The starting design is a 76-residue helical minibinder that lays its second and third helices against a surface formed mostly by loops on its target, plastocyanin from Collimonas.

Starting design: SREERKLKRKMKKLLKKFKKGMKIKEAYREEMRLKRKAMRLIRETENEEEKEKLEELLESFEEKFQEVYRERKKQQ

Target: MPGLPCRVGWRRRCIASALLLCACAGTMPEAGAGTQPVSHAIIIDGMKFSPEAIEVNAGDTVVWTNKDAFPHTVTAGNHSFDSKEIGSGRSWKFKATVKGVFPYICSFHPTMKGKLVVR

Predicted starting complex, target first:
């Protein structure tokens, strides 16, 4: 039966390979479209957090950049986050994953107050 | 109290030096040293009225230091 040997399942291998390539090309890039996390900037300058209060969505990133000649911290009142020392000219990134209201201070300068709201 | 008055004088002296051009990092180191002294006195003080006065002094000092620092930054 000479026509039967060409029916060995290797025809499906070629189709499977083509489908795999199509699947990779068609799906992976779109998984993140429209859901990219937003990055928010807070500037530490003049011993102040600017903006003093910020509202973000869970999953967003917040970046504090220290423009002062002194080190500062970003320390939540309930200690749910603590940057430790952010040196002059340095930045600290925080991914806000837990919803809530988080007053924070610089632990070196407790009169420096900020508030992070994660909705 | 005697310790409070001594601390207040040192704080005023630092702020004056800072206004006159003391190196910013040196002024910061001295501010931190005086704040640590203030915090120790607050911990050691049992009289609630005296503790409150020390806390007010510490807060006022920090605010004045920040004001001088902002003024120095504007001149640059």
């Amino acid at each position: 039966m000479p026509g039967l040997p060409c029916r060995v399942g290797w025809r499906r291998r070629c189709i499977a390979s083509a489908l795999l390539l199509c699947a990779c090309a068609g799906t992976m890039p779109e998984a993140g479209a429209g859901t990219q996390p937003v990055s928010h900037a807070i500037i530490i300058d003049g011993m102040k957090f600017s903006p003093e209060a910020i509202e973000v969505n869970a999953g967003d990133t917040v970046v504090w950049t220290n423009k002062d000649a002194f080190p500062h911290t970003v320390t939540a009142g309930n200690h749910s986050f603590d940057s430790k020392e952010i040196g002059s000219g340095r930045s600290w990134k925080f991914k806000a994953t837990v919803k809530g209201v988080f007053p924070y201070i610089c632990s070196f300068h407790p009169t420096m107050k900020g508030k992070l709201v994660v909705r | 109290s005697r310790e409070e008055r001594k601390l207040k004088r040192k704080m005023k002296k630092l702020l004056k030096k800072f206004k006159k051009g003391m190196k910013i990092k040196e002024a910061y180191r001295e501010e931190m040293r005086l704040k640590r002294k203030a915090m120790r006195l607050i911990r050691e003080t049992e009289n609630e009225e005296e503790k409150e006065k020390l806390e007010e002094l510490l807060e006022s000092f920090e605010e004045k230091f920040q004001e001088v620092y902002r003024e120095r930054k504007k001149q640059q």

From the binder's helix 2, Ile24 and Tyr28 rest on target Phe70, and Lys35 hydrogen-bonds to the backbone of target Phe108. From helix 3, Glu62 and Gln66 bond to target Thr111, while Tyr69, Arg70 and Lys73 meet the patch around target Gly46 and Asp68. All structures and outcomes here are predicted by computation; none has been measured. Every substitution is in the binder, and each mutant is built on and compared with the best design so far.

## Mutant 1

Problem: What happens with Glu62 to Asp and Tyr69 to Gln?

Solution: The mutant ranks far lower. Glu62 had bonded to target Thr111, and Tyr69 had covered target Gly46, Met47, Asp68 and Phe70. No reliable complex emerges, and this pair alone cannot show which substitution is responsible.

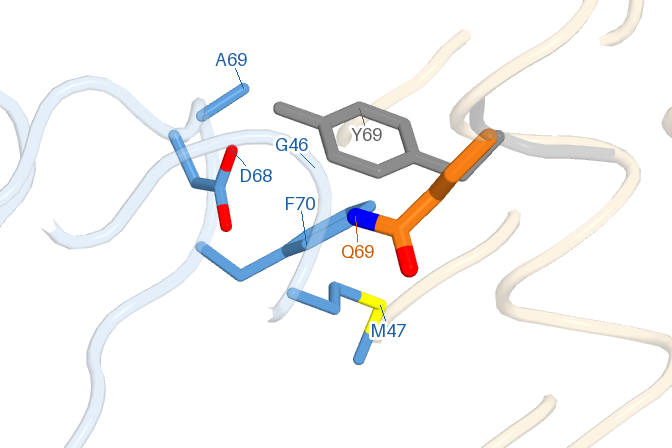
Tyr69 to Gln, overlaid on the earlier pose, with the old side chain gray, the new one orange, and target residues including Met47, Asp68 and Phe70 blue. Dashes in these pictures mark polar contacts in a single prediction; only those that persist from model to model count as bonds in the text.

## Mutant 2

Problem: How does Lys25 to Leu fare?

Solution: It is predicted to boost binding and is carried forward. On helix 2, lysine only grazed target Ala69, whereas leucine settles against it. A nonpolar side chain probably suits alanine's methyl group better.

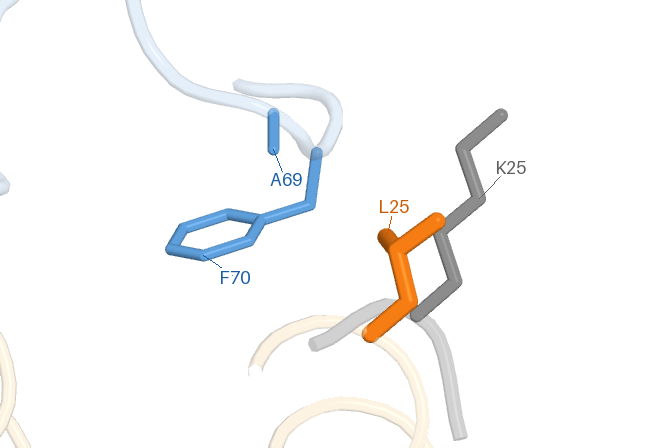
Lys25 to Leu beside target Ala69 and Phe70.

## Mutant 3

Problem: What does Tyr69 to Asn do?

Solution: The calculation strongly disfavors it and cannot place the binder with confidence. Tyrosine spanned target Met47 and Phe70 while hydrogen-bonding to Asp68. In this design, a small amide apparently cannot replace that ring and hydroxyl.

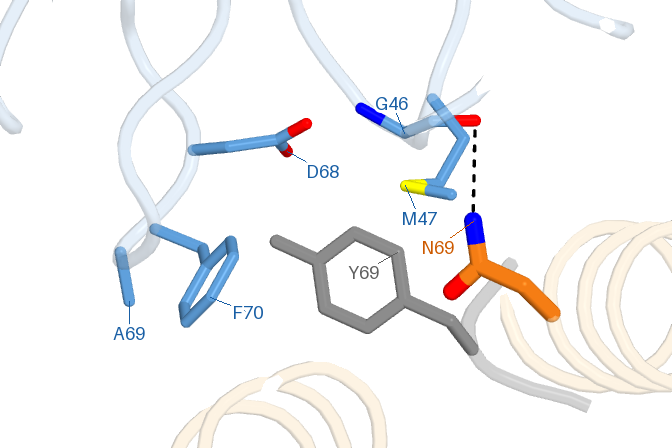
Tyr69 to Asn near target Met47, Asp68 and Phe70.

## Mutant 4

Problem: What follows from Gln66 to Phe with Tyr69 to Trp?

Solution: A much weaker binder is expected, with no dependable pose. These helix 3 substitutions remove the groups that bonded to target Thr111 and Asp68, and both add bulk. Either could be at fault.

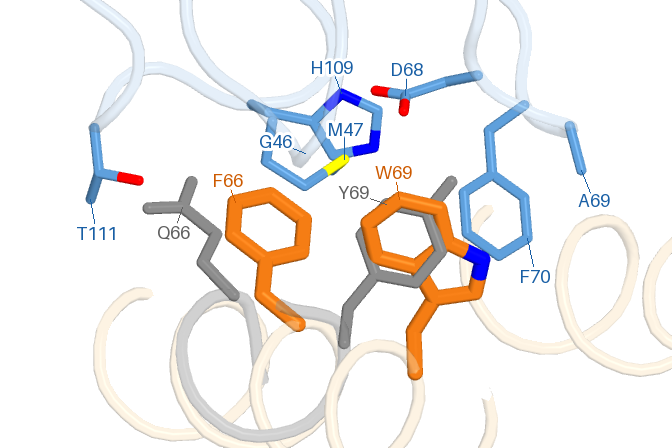
Gln66 to Phe and Tyr69 to Trp near target Met47, Asp68, Phe70 and Thr111.

## Mutant 5

Problem: How do Tyr28 to Leu and Tyr69 to Arg fare together?

Solution: They rank far lower. Both rings had leaned on target Phe70, one from each contacting helix. Without them the binder's placement is uncertain, and their separate effects are unknown.

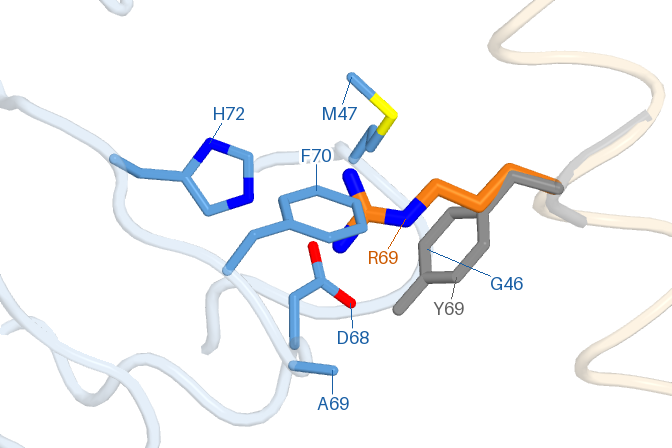
Tyr69 to Arg, overlaid on the earlier pose, near target Met47, Asp68 and Phe70.

## Mutant 6

Problem: What is the effect of Tyr28 to Ile?

Solution: It is predicted to diminish binding greatly. Tyrosine touched target Phe70 and Pro71, but isoleucine reaches only Phe70, suggesting that a flat ring fits this loop better than a branched chain. A bond gained between binder Lys73 and the backbone of target Lys67 does not compensate.

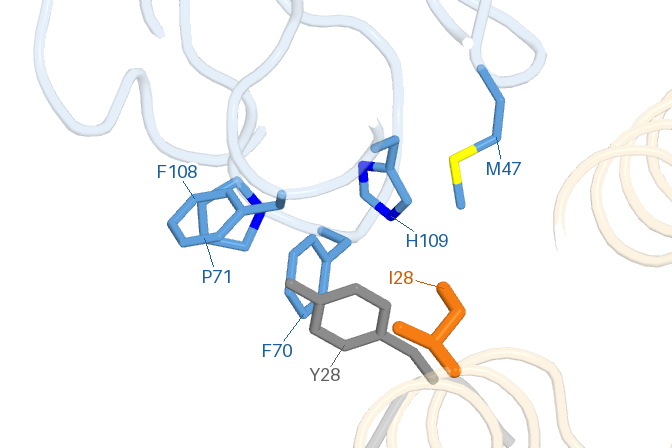
Tyr28 to Ile beside target Phe70 and Pro71.

## Mutant 7

Problem: What comes of Glu59 to Trp with Arg70 to Lys?

Solution: The pair is disfavored by the calculation. Trp59 adds target Pro110 to its Thr111 contact, and binder Gln66 gains a bond to the backbone of target Met47. However, Lys70 lacks arginine's backbone bonds to target Gly46 and Met47 and its contact with Lys48. These losses may outweigh the gains.

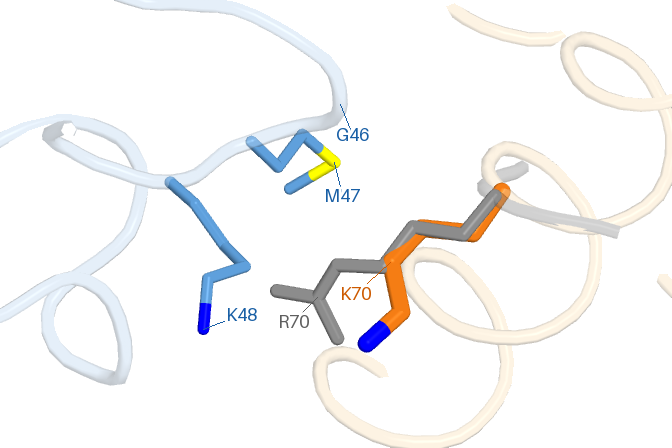
Arg70 to Lys beside target Gly46, Met47 and Lys48.

## Mutant 8

Problem: Where does Glu62 to Trp rank?

Solution: It ranks lower. Glutamate hydrogen-bonded to both the backbone and side chain of target Thr111. Tryptophan lies against target Pro110 and Thr111 but makes neither bond, so polar pairing seems to matter more here than bulk. Binder Leu25 also loses contact with target Ala69.

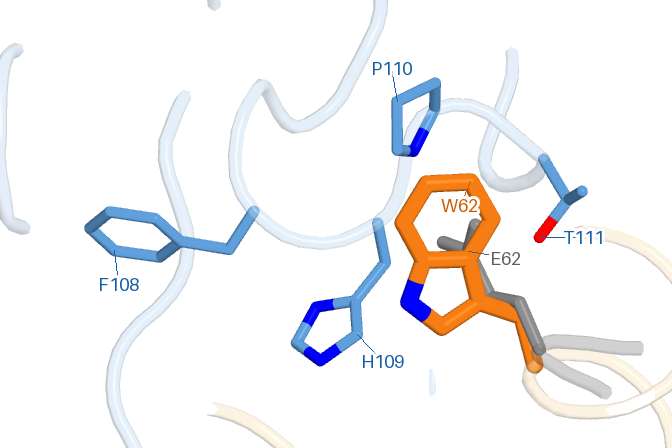
Glu62 to Trp near target His109, Pro110 and Thr111.

## Mutant 9

Problem: What does Glu62 to Asp do alone?

Solution: The calculation favors it, making this the best design so far. Aspartate keeps both bonds to target Thr111, and binder Glu31 gains one to target His109. The shorter acid may seat this loop more snugly. In hindsight, Tyr69 to Gln is the likelier cause of the drop in mutant 1.

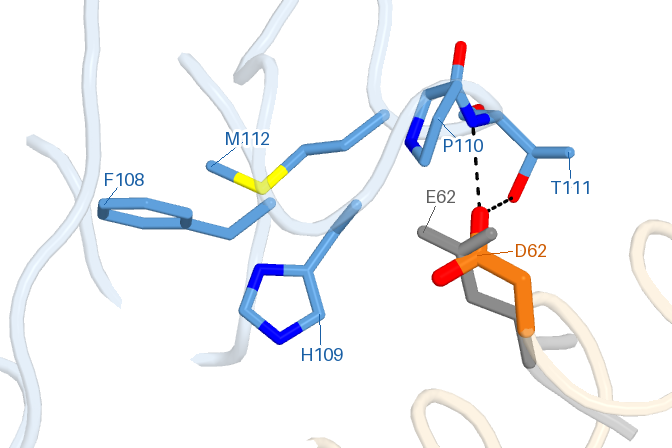
Glu62 to Asp near target His109 and Thr111.

## Mutant 10

Problem: What happens with Met32 to Val and Arg70 to Phe?

Solution: The mutant is expected to be a far weaker binder, and no trustworthy pose is found. Met32 had rested on target Phe108, while Arg70 bonded to the backbone of target Gly46 and Met47. Valine's shorter reach and phenylalanine's lack of hydrogen-bond donors are both plausible causes.

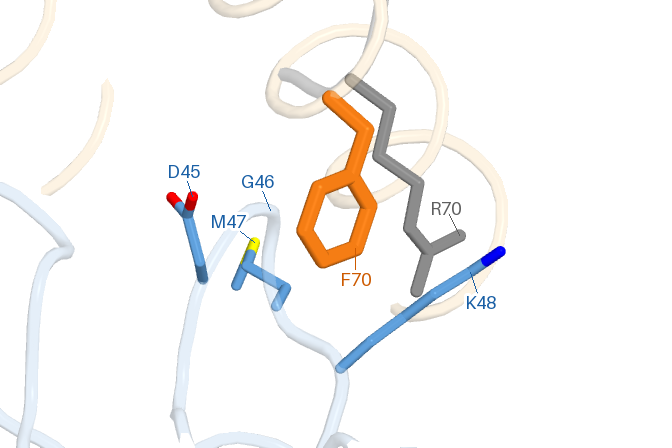
Arg70 to Phe, overlaid on the earlier pose, near target Gly46, Met47 and Lys48.

## Mutant 11

Problem: How does Lys35 to Leu fare?

Solution: It ranks far lower. Lysine's hydrogen bond to the backbone of target Phe108 disappears, and leucine merely brushes Phe108 and His109. That bond probably anchors helix 2; a salt bridge gained between binder Lys73 and target Asp68 does not make up for it.

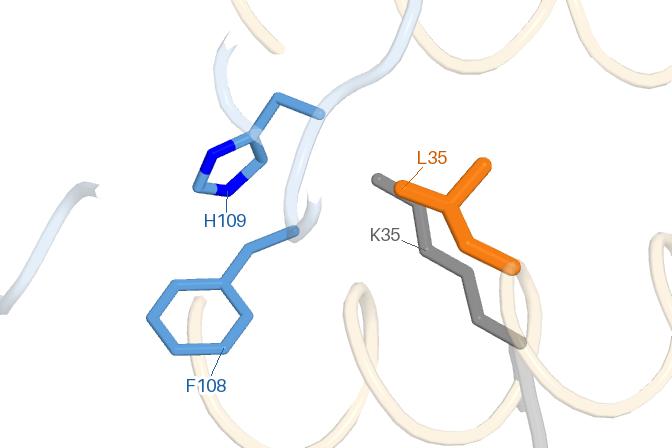
Lys35 to Leu beside target Phe108 and His109.

## Mutant 12

Problem: What is the effect of Lys35 to Glu?

Solution: It is strongly disfavored by the calculation. Glutamate also loses the bond to target Phe108, and binder Ile24 and Glu31 lose their holds on target Phe70 and His109, respectively. Polarity alone seems insufficient, since a backbone carbonyl needs a donor, which neither glutamate's nor leucine's side chain supplies.

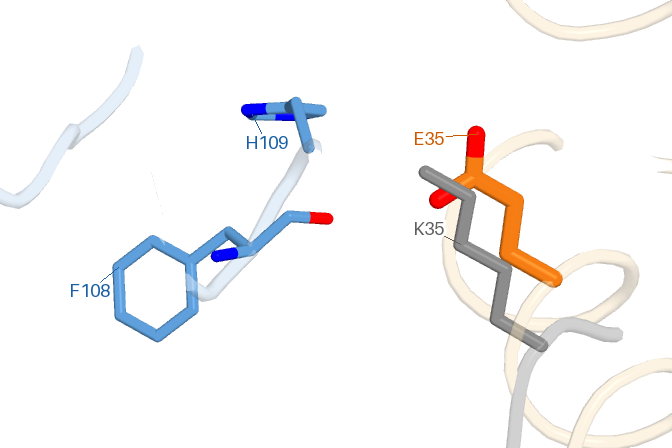
Lys35 to Glu beside target Phe108 and His109.

## Mutant 13

Problem: What does Arg70 to Gln do?

Solution: It is predicted to diminish binding. Glutamine keeps the backbone bond to target Gly46 but loses the one to Met47 and the contact with Lys48. Arginine's length and multiple donors appear worth having, even near the positive charge of target Lys48.

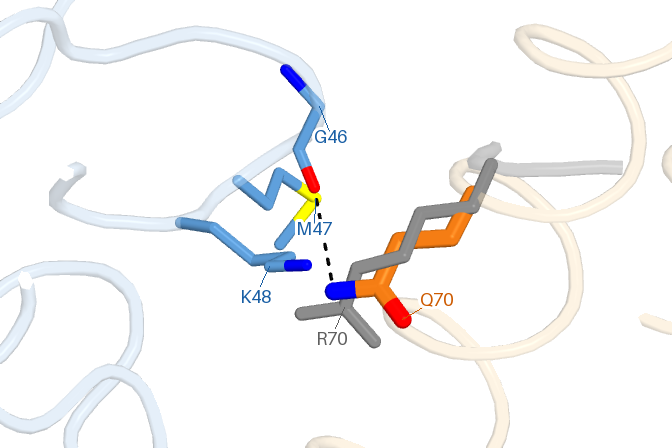
Arg70 to Gln beside target Gly46, Met47 and Lys48.

## Mutant 14

Problem: What comes of Tyr28 to His with Met39 to Arg?

Solution: A stronger binder is expected, and both helix 2 substitutions are kept. His28 retains target Phe70 and Pro71 and adds Phe108. Arg39 skims target Ser107 and Pro110, where methionine made no lasting contact. Binder Phe18 and Phe65 now meet target Phe70, though Phe65 leaves target Met47. The compact ring may let the aromatic groups gather, but neither substitution is tested alone.

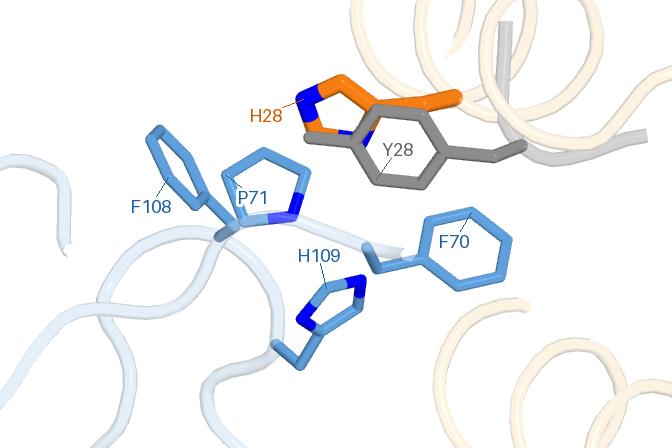
Tyr28 to His among target Phe70, Pro71, Phe108 and His109.

## Mutant 15

Problem: Where does Glu48 to Pro with Gln66 to Gly rank?

Solution: It ranks lower. Glycine gives up glutamine's bond to target Thr111 and scarcely reaches target Met47. Binder position 48 has no stable target contact before or after. Proline and glycine both tend to destabilize helices, so a disturbed helix 3 may also contribute.

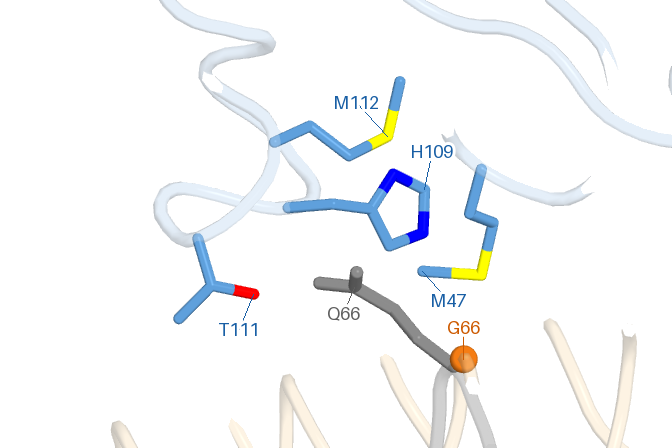
Gln66 to Gly near target Met47 and Thr111.

## Mutant 16

Problem: What follows from Glu63 to Leu with Tyr69 to Gly?

Solution: The mutant ranks about level and is not adopted. Leu63 touches target Thr111 as glutamate did, while Gly69 loses tyrosine's contacts with target Met47, Asp68, Ala69 and Phe70. Binder Gln66 gains target His109, and binder Lys73 bonds to the backbone of target Lys67. The contacts do not readily explain this tolerance; Leu63 or the substitutions already kept may reduce reliance on Tyr69.

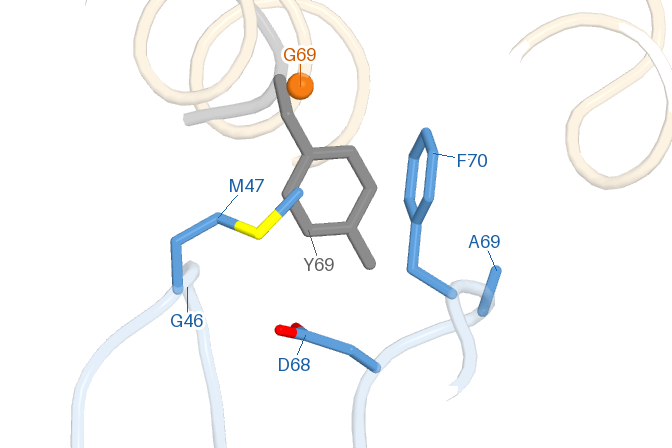
Tyr69 to Gly near target Met47, Asp68 and Phe70.

## The design and its target

The overall best is mutant 14, which carries Lys25 to Leu, Tyr28 to His, Met39 to Arg and Glu62 to Asp. It ranks far higher than the starting design, and its interface is predicted with confidence.

Final design: SREERKLKRKMKKLLKKFKKGMKILEAHREEMRLKRKARRLIRETENEEEKEKLEELLESFDEKFQEVYRERKKQQ

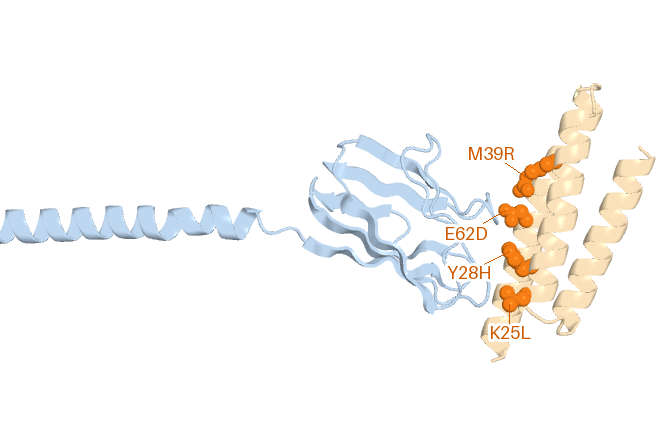
The whole final complex, with the target pale blue, the binder pale orange, and side chains that differ from the start as orange spheres.

The predictions favor a binder that surrounds target Phe70, Pro71 and Phe108 with rings and nonpolar side chains. That means a ring at binder position 28, supported by Phe18, Ile24, Met32 and Phe65, with leucine at 25 near target Ala69.

Around this patch they favor specific hydrogen bonds from the binder: a donor such as lysine at 35 for the backbone of target Phe108, a short acid at 62 and probably glutamine at 66 for target Thr111, and arginine at 70 for the backbone of target Gly46 and Met47. Tyrosine remains the safest choice at 69, although one combination tolerates its loss.

The calculation disfavors a branched aliphatic side chain at 28, loss of the donor at 35, a bulky ring at 62 and shorter side chains at 70. On less direct evidence, proline and glycine at 48 and 66 are also best avoided.